# Side-chain replacements in a minibinder against an Smr domain protein

The target is a bacterial Smr domain-containing protein, or possibly one domain of it. Its site spans helices, strands and loops, mixing exposed hydrophobic side chains with charged ones.

Target sequence: MSFSEGDAVTVIKLKKEGVIQKALRGGGYRVAINQLCITCKEDELKASTAVQSGAHRQKRGVKKLASAQVKEIDLHGQSVEKAKELVLEFINQGVLSGETRLHIIHGHGSGKVKTGVHSLLSTLDVAKRFEISRTNSGVTVVYL

Starting binder, a helical miniprotein of 64 residues: QSGLSPDERMERAFARMPEALQELVLNFMAVFMKRDAGDSLEKIFEKAYRNASIVYESRLRAAQ

Computed backbone of the complex, before any changes:
């Protein structure tokens, strides 16, 4: 039932693999999930058969970048409300994929979609900065 | 509670989140731990929660 430093565990509620970093005074454990450390109670963890034997389990095997390809989403024809929903999901997918830069195609029209998307982006810490593309004013470039 | 350490507060807050929100928080924490390695774990958790909550609530509205 107890765990030791280096033990592979599953964080049950998160369905994520982690590694015990240390036992904490007063019970519980500091658990690393990828590069994140969180505190978990013993009953939130179970032993994992996925020992860190898989050197290829994570980003090492996929460190080979998709060369200079930049992921993009086209918001043409969308309402402002729908465009914001799509952008939020697109940003989340980019975070999961480890992207550093995304392109949002909103077009030139009235600017309503552009303005709405920019308002949304300004509220997101993951969007460190964004700017209109220098070569296409219908595109916003988002840096993650 | 005023008697909880920062780690205990974060754990309690995280445990009470819906599963979908927990997933989002972890994903944003991964981003912030890499990009803002100098920030404390508590600060990283707070930023991740803010961003994850925005996305989560947008998804709830879309499901209506």
């Amino acid at each position: 039932m107890s765990f030791s430093e280096g033990d592979a565990v599953t964080v049950i509620k998160l369905k994520k693999e982690g590694v015990i970093q240390k036992a904490l005074r007063g019970g519980g454990y500091r658990v690393a999930i990828n590069q994140l450390c969180i505190t978990c109670k013993e009953d939130e963890l179970k032993a994992s058969t996925a020992v860190q034997s898989g050197a290829h389990r994570q980003k090492r095997g996929v460190k080979k970048l998709a060369s200079a390809q930049v992921k993009e989403i086209d918001l043409h024809g969308q309402s402002v409300e729908k465009a914001k929903e799509l952008v939020l999901e697109f940003i989340n997918q980019g975070v999961l994929s480890g992207e550093t830069r995304l392109h949002i195609i909103h077009g030139h029209g009235s600017g309503k979609v552009k303005t709405g998307v920019h308002s949304l982006l300004s509220t997101l810490d993951v969007a460190k900065r964004f700017e209109i593309s220098r070569t296409n004013s219908g595109v916003t470039v988002v840096y993650l | 509670q005023s008697g909880l350490s920062p780690d205990e507060r974060m754990e309690r807050a995280f445990a009470r989140m819906p599963e979908a929100l927990q997933e989002l928080v972890l994903n944003f924490m991964a981003v912030f731990m890499k990009r803002d390695a100098g920030d404390s774990l508590e600060k990283i958790f707070e930023k991740a929660y803010r961003n994850a909550s925005i996305v989560y609530e947008s998804r709830l509205r879309a499901a209506q």

All structures are computed, and so is each verdict on whether a replacement helps, harms or preserves binding; nothing is measured. Each round is compared with the working design, the best one so far.

## Round 1: Leu41Phe

What does an aromatic ring do here in helix 3?

Prediction: Leu41Phe is predicted to bind about as well as the start, and is not kept. Leu41 has no consistent partner, whereas phenylalanine reaches target Lys13, Leu14 and Glu44. The binder also shifts and gains contacts with target Leu36 and Ile38, so extra contact alone need not help.

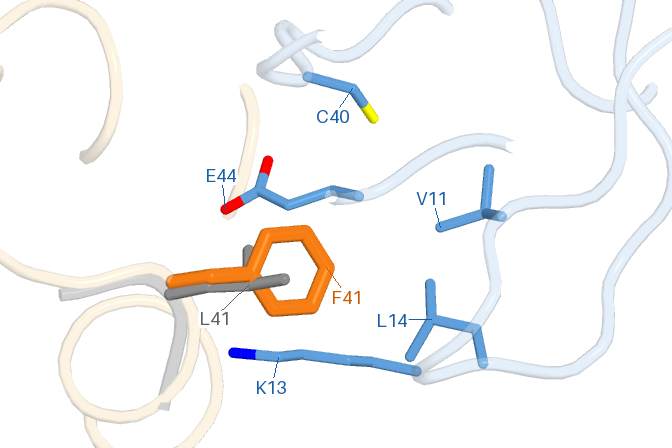
Leu41Phe with the old binder overlaid on the new pose: old side chain gray, new one orange, and target residues including Lys13, Leu14 and Glu44 blue. Here and below, any dashes link polar atoms that lie close in one sampled model; the discussion ignores those that don't recur across predictions.

## Round 2: Asn51Ala

What happens when this amide is removed?

Prediction: Asn51Ala is predicted to bind worse and is dropped. Asn51 rests against target Leu124 and Asp125, hydrogen bonding to the aspartate's side chain and backbone. Alanine's methyl cannot make those bonds, which may be why the variant has no reliable placement.

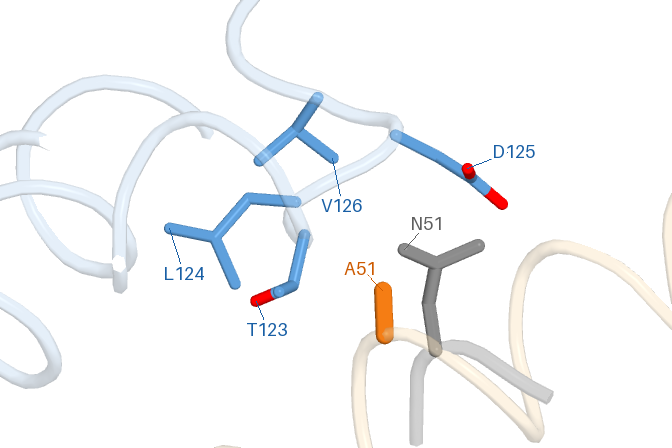
Asn51Ala beside target Thr123, Leu124, Asp125 and Val126.

## Round 3: Met29Leu + Ala30Leu + Arg35Phe

How does a more hydrophobic helix 2 fare?

Prediction: Worse binding is predicted, so the start remains the working design. Met29 and Ala30 make little contact, but Arg35 hydrogen bonds to the backbone of target Val126, as a phenyl ring cannot. That loss is only a candidate cause, since the replacements come together and the new pose is uncertain.

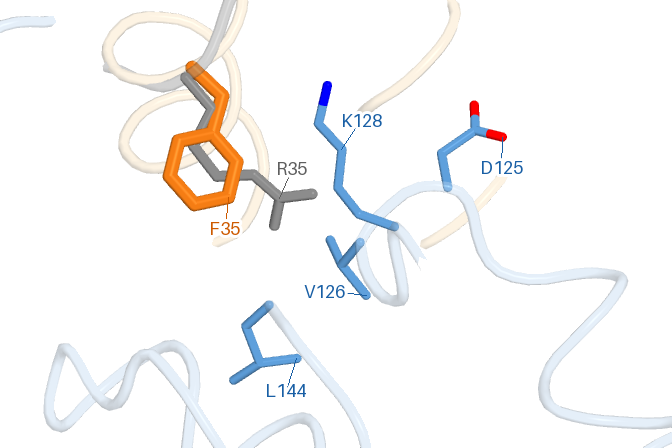
Arg35Phe, overlaid on the earlier pose, near target Asp125, Val126, Lys128 and Leu144.

## Round 4: Gln22Leu + Ala30Val + Val55Ile

What comes of these branched aliphatic side chains?

Prediction: The trio is predicted to bind far better and enters the working design. Previously unengaged, position 22 now meets target Leu14, and position 30 meets target Asn34. Val55 only grazes target Leu88, whereas Ile55 lies against both it and Asn92.

The binder also shifts, bringing its Glu19 to target Lys13, its Phe28 to target Val95 and its Asn27 into a hydrogen bond with target Lys16. Better burial of nonpolar surface is a plausible cause, though no single replacement can take the credit.

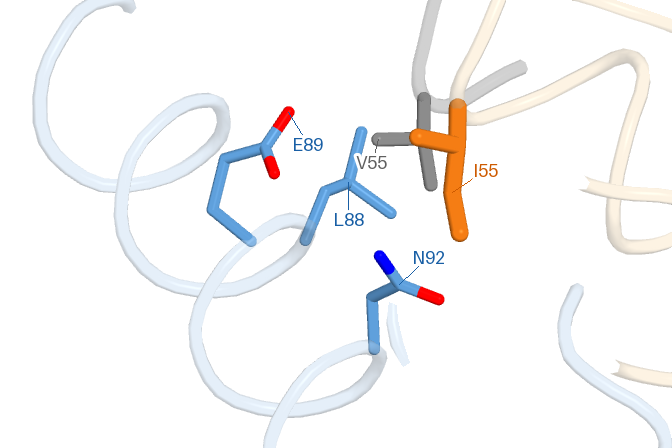
Val55Ile beside target Leu88, Glu89 and Asn92.

## Round 5: Glu23Gly + Asn27Ser + Val30Leu

What if two side chains shrink while another grows?

Prediction: This set is predicted to bind far worse and is discarded. Gly23 loses glutamate's contact with target Lys16, and Ser27 loses the hydrogen bond to that lysine. Position 30 trades target Asn34 for Leu14 and Ile38, while binder Leu22 leaves target Leu14. These losses may matter, and glycine may also loosen the helix.

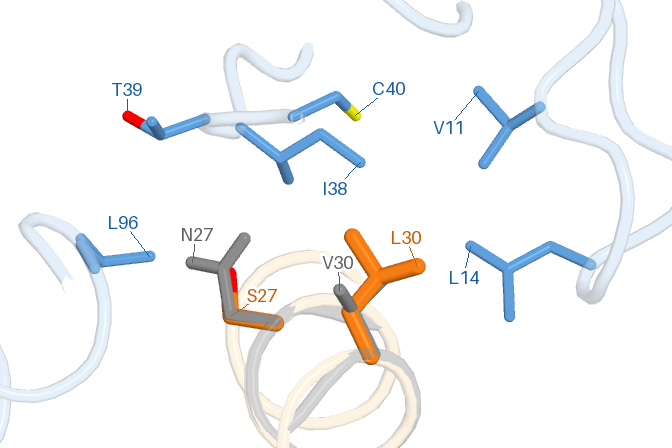
Val30Leu and Asn27Ser near target Leu14, Ile38 and Leu96, with the old binder overlaid on the new pose.

## Round 6: Leu22Trp + Leu26Ile + Ile55Val

How does reshaping these hydrophobic residues affect binding?

Prediction: Binding is expected to be far worse, and the working design stands. Trp22 adds target Lys13 to its Leu14 contact, and Ile26 adds target Leu14 to Leu36, but Val55 falls short of target Asn92. Binder Asn51 also loses its bond to the backbone of target Val126, suggesting that the new shapes disturb the wider fit.

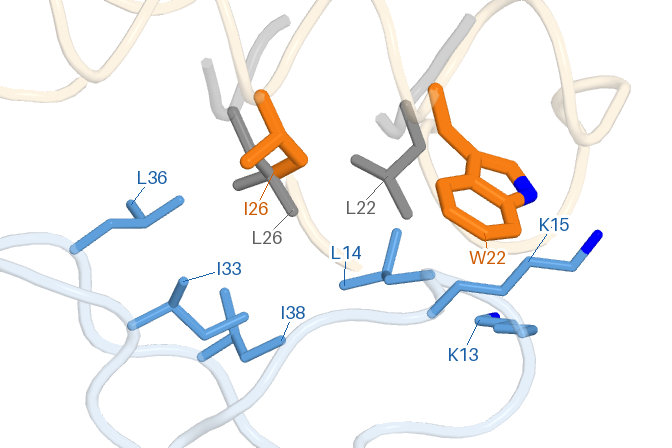
Leu26Ile and Leu22Trp near target Lys13, Leu14, Leu36 and Ile38.

## Round 7: Glu11Gln + Asn51His + Ser58Tyr

What follows from removing a charge and adding two rings?

Prediction: Together they are predicted to bind far worse, and none is kept. Gln11 bonds to the backbone of target Cys37 and Thr39 but gives up the salt bridge to Arg30. His51 touches target Val126 without any of asparagine's hydrogen bonds. Tyr58 gains fuller contact with target Leu88, apparently too little to offset the polar losses.

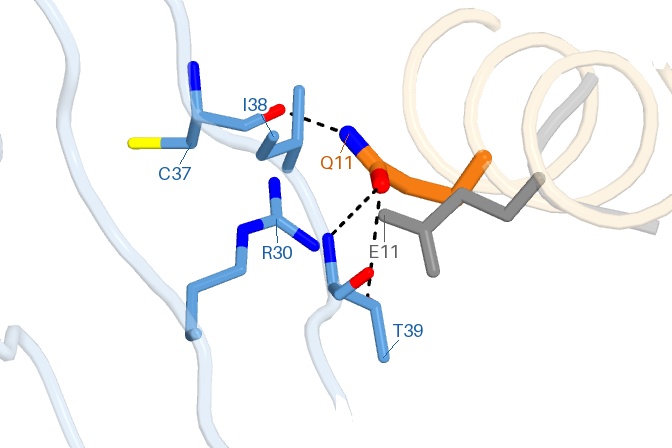
Glu11Gln beside target Arg30, Cys37, Ile38 and Thr39.

## Round 8: Arg50Ala

What does trimming this arginine do?

Prediction: With Arg50Ala, predicted binding is worse, so arginine stays. Its salt bridge to target Asp125 disappears, and alanine finds no lasting partner. The charge pair probably contributes, although binder Val30, Arg35 and Ile55 lose contacts too.

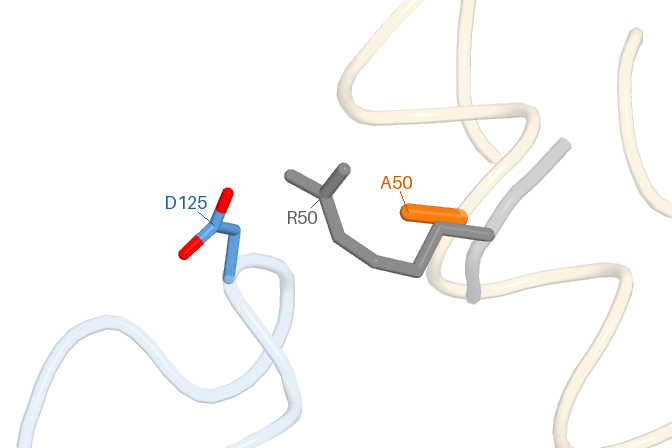
Arg50Ala opposite target Asp125.

## Round 9: Phe32Tyr

What difference does a hydroxyl make?

Prediction: Phe32Tyr is predicted to bind far worse and is set aside. Tyrosine keeps the ring's contacts with target Asp125 and Val126 and adds hydrogen bonds to their backbone, so the local contacts do not explain the result. The cost may lie elsewhere: binder Leu22, Asn27 and Met29 lose interactions with target Leu14, Lys16 and Leu36, respectively.

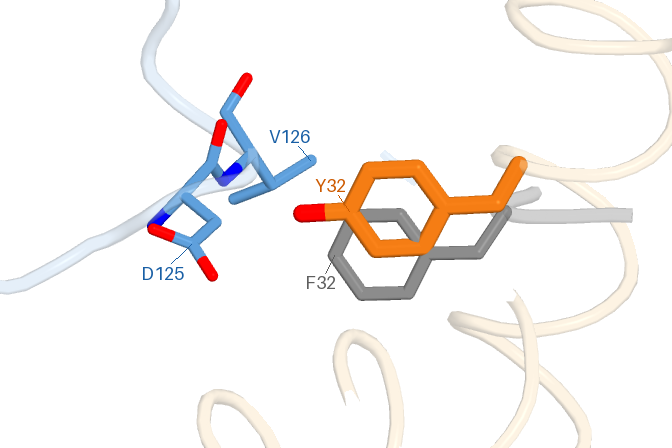
Phe32Tyr against target Asp125 and Val126.

## Round 10: Ile55Met

How does an unbranched chain compare?

Prediction: Far worse binding is predicted for Ile55Met, and isoleucine remains. Methionine still touches target Asn92 but exchanges Leu88 for Leu96, while binder Arg35 loses its bond to the backbone of target Asp125. Isoleucine's stiffer shape may be better suited to spanning target Leu88 and Asn92.

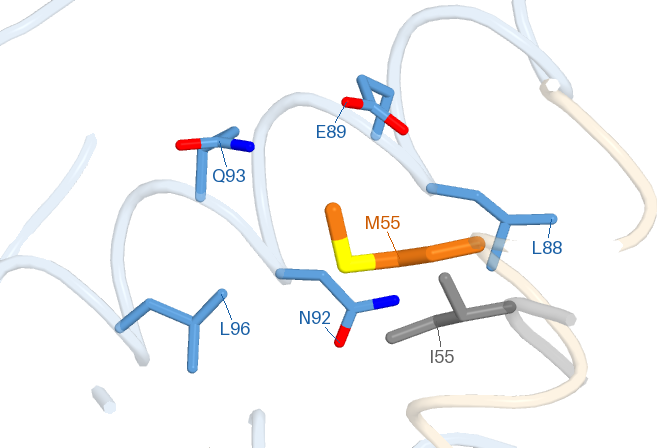
Ile55Met near target Leu88, Asn92 and Leu96.

## Round 11: Val30Leu + Arg35Tyr + Ile54Leu

What do two leucines and a tyrosine bring?

Prediction: The variant is predicted to bind far worse and is not adopted. In the working design, Val30 touches target Asn34, Arg35 bonds to the backbone of target Asp125 and Val126, and Ile54 sits among target Leu88, Thr123 and Leu124. The variant cannot be placed with confidence. As in round 3, losing Arg35 is a suspect without being isolated.

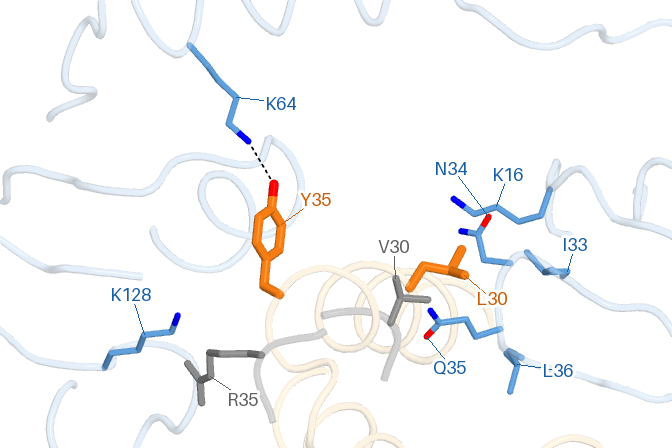
Arg35Tyr and Val30Leu with target residues including Lys16, Asn34, Leu36 and Lys128.

## Round 12: Met29Tyr

What happens when a ring replaces this methionine?

Prediction: Met29Tyr is predicted to bind better and is carried forward. Both side chains lie against target Leu36, so the partner alone does not explain the gain; a flat, rigid ring may cover it more effectively. Elsewhere, binder Lys47 reaches target Asp125, while binder Met33 leaves target Leu36.

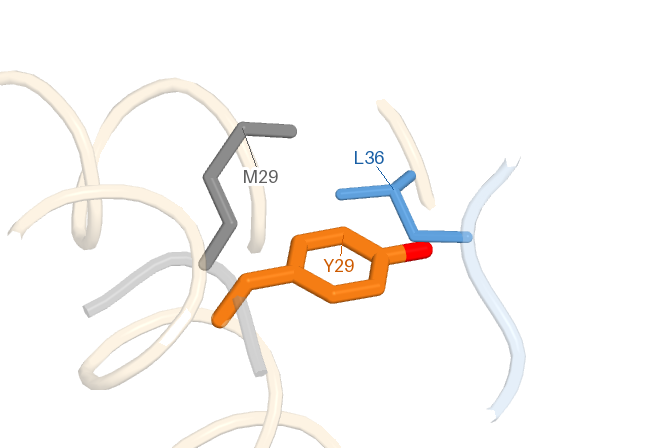
Met29Tyr against target Leu36.

## Round 13: Val31Phe

How does extra bulk at position 31 fare?

Prediction: Better binding is predicted, and Val31Phe joins the working design. Valine touches only target Val95, whereas phenylalanine extends to Val126 and Leu144 as well. Covering this hydrophobic patch probably helps. Binder Arg35 also moves away from target Lys128, which may ease repulsion between their positive charges.

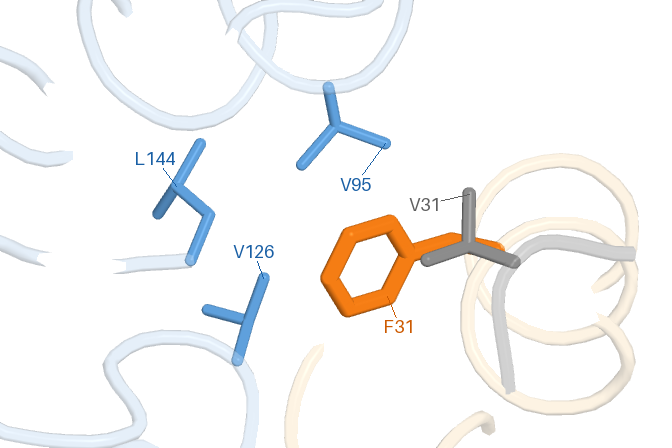
Val31Phe among target Val95, Val126 and Leu144.

## Round 14: Leu22Val + Glu23Gln + Asn51Lys

What results from a shorter hydrophobic residue and a more positive charge?

Prediction: This combination is predicted to bind far worse and is discarded. Beforehand, Leu22 rests on target Leu14, Glu23 only brushes it, and Asn51 hydrogen bonds to target Asp125 and Val126. No dependable pose emerges afterward. Lysine might seem a good partner for aspartate, but it probably cannot reproduce the short amide's bonding geometry. The other replacements may share the blame.

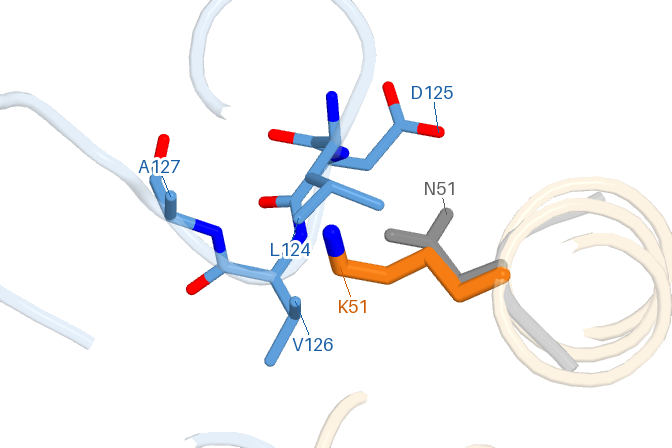
Asn51Lys, overlaid on the earlier pose, beside target Leu124, Asp125, Val126 and Ala127.

## Round 15: Val30Ala + Lys47Tyr + Ile55Val

What if two positions revert while Lys47 becomes aromatic?

Prediction: The set is expected to bind worse, leaving the working design unchanged. Position 30 skims target Asn34 either way, and Tyr47 touches target Asp125 as lysine does. The clearest difference is that Val55 loses target Asn92 and scarcely reaches Leu88, which suggests that isoleucine's extra carbon matters.

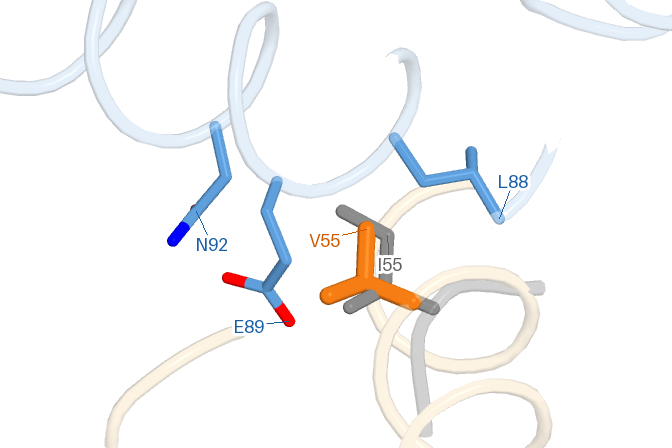
Ile55Val beside target Leu88, Glu89 and Asn92.

## Round 16: Leu26Ala

What does cutting this leucine back to a methyl do?

Prediction: Predicted binding is essentially unchanged, and the working design keeps leucine. Alanine still touches target Leu14, although binder Glu19 loses its packing against target Lys13. A large side chain seems unnecessary here.

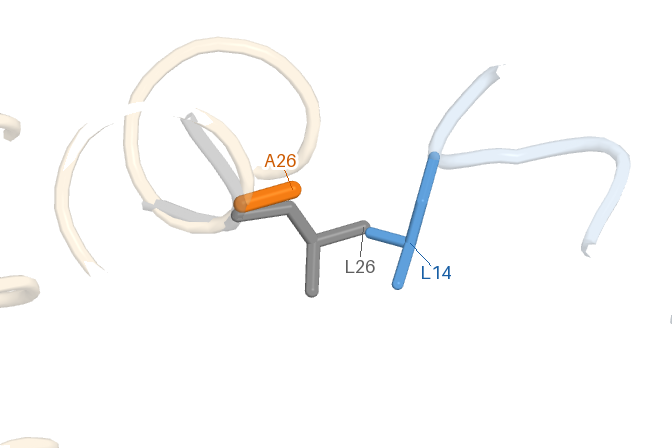
Leu26Ala beside target Leu14, with the old binder overlaid on the new pose.

## Round 17: Leu22Ile

What is the effect of moving the branch point?

Prediction: Leu22Ile is predicted to bind about equally well and is not adopted. Leucine sits against target Leu14, while isoleucine makes only glancing contact. Close packing here therefore appears dispensable in this design.

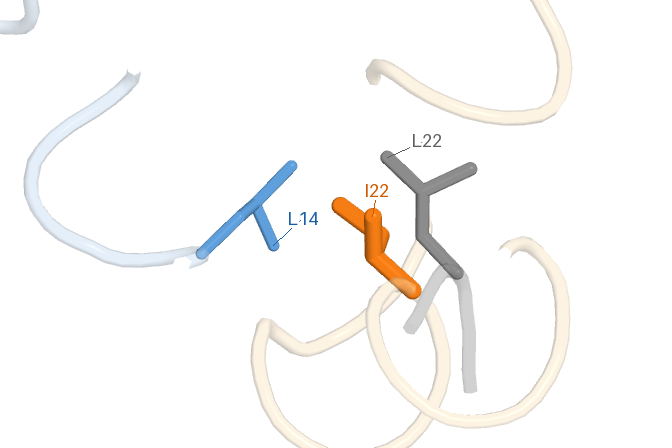
Leu22Ile beside target Leu14.

## The resulting design

The best design carries Gln22Leu + Met29Tyr + Ala30Val + Val31Phe + Val55Ile. It is predicted to bind far better than the start, with a confidently modelled interface.

Final sequence: QSGLSPDERMERAFARMPEALLELVLNFYVFFMKRDAGDSLEKIFEKAYRNASIIYESRLRAAQ

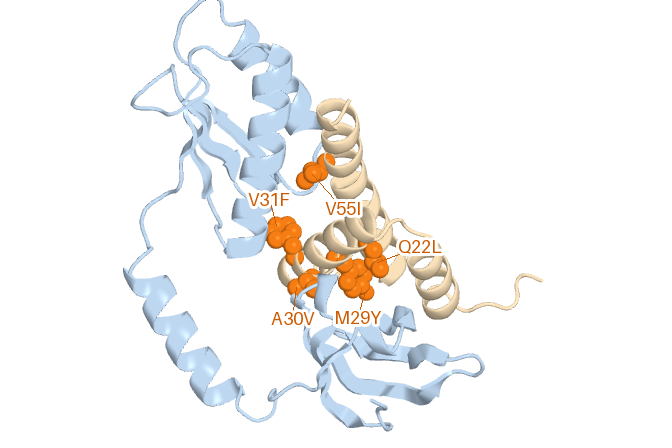
The final complex, with the target pale blue, the binder pale orange and side chains that differ from the start as orange spheres.

## What this target wants from a binder

The predictions favor a precise polar grip on target Asp125 and Val126. Binder Asn51 supplies a short hydrogen-bonding amide and Arg50 a salt bridge, and alanine at either is predicted to bind worse. Binder Arg35 bonds to the same loop's backbone, though it is replaced only alongside other residues.

Around that grip, they favor well-fitted hydrophobic side chains: Phe31 over target Val95, Val126 and Leu144; Phe32 against the loop; Tyr29 on target Leu36; and Ile55 across target Leu88 and Asn92. Binder Phe28 and Ile54 add packing, Asn27 bonds to target Lys16, and binder Glu11, Glu19 and Arg59 pair with target Arg30, Lys13 and Glu89, but none of these is tested alone. Binder positions 22 and 26 are more forgiving, tolerating isoleucine and alanine, respectively.

The predictions argue against replacing binder Asn51 or removing the charge of Arg50, and against tyrosine at 32 or methionine at 55. Leucine at 30 and a return to valine at 55 also look unfavorable, though only on the evidence of combined replacements. Overall, they favor added contact that leaves the loop's hydrogen bonds and the wider fit intact.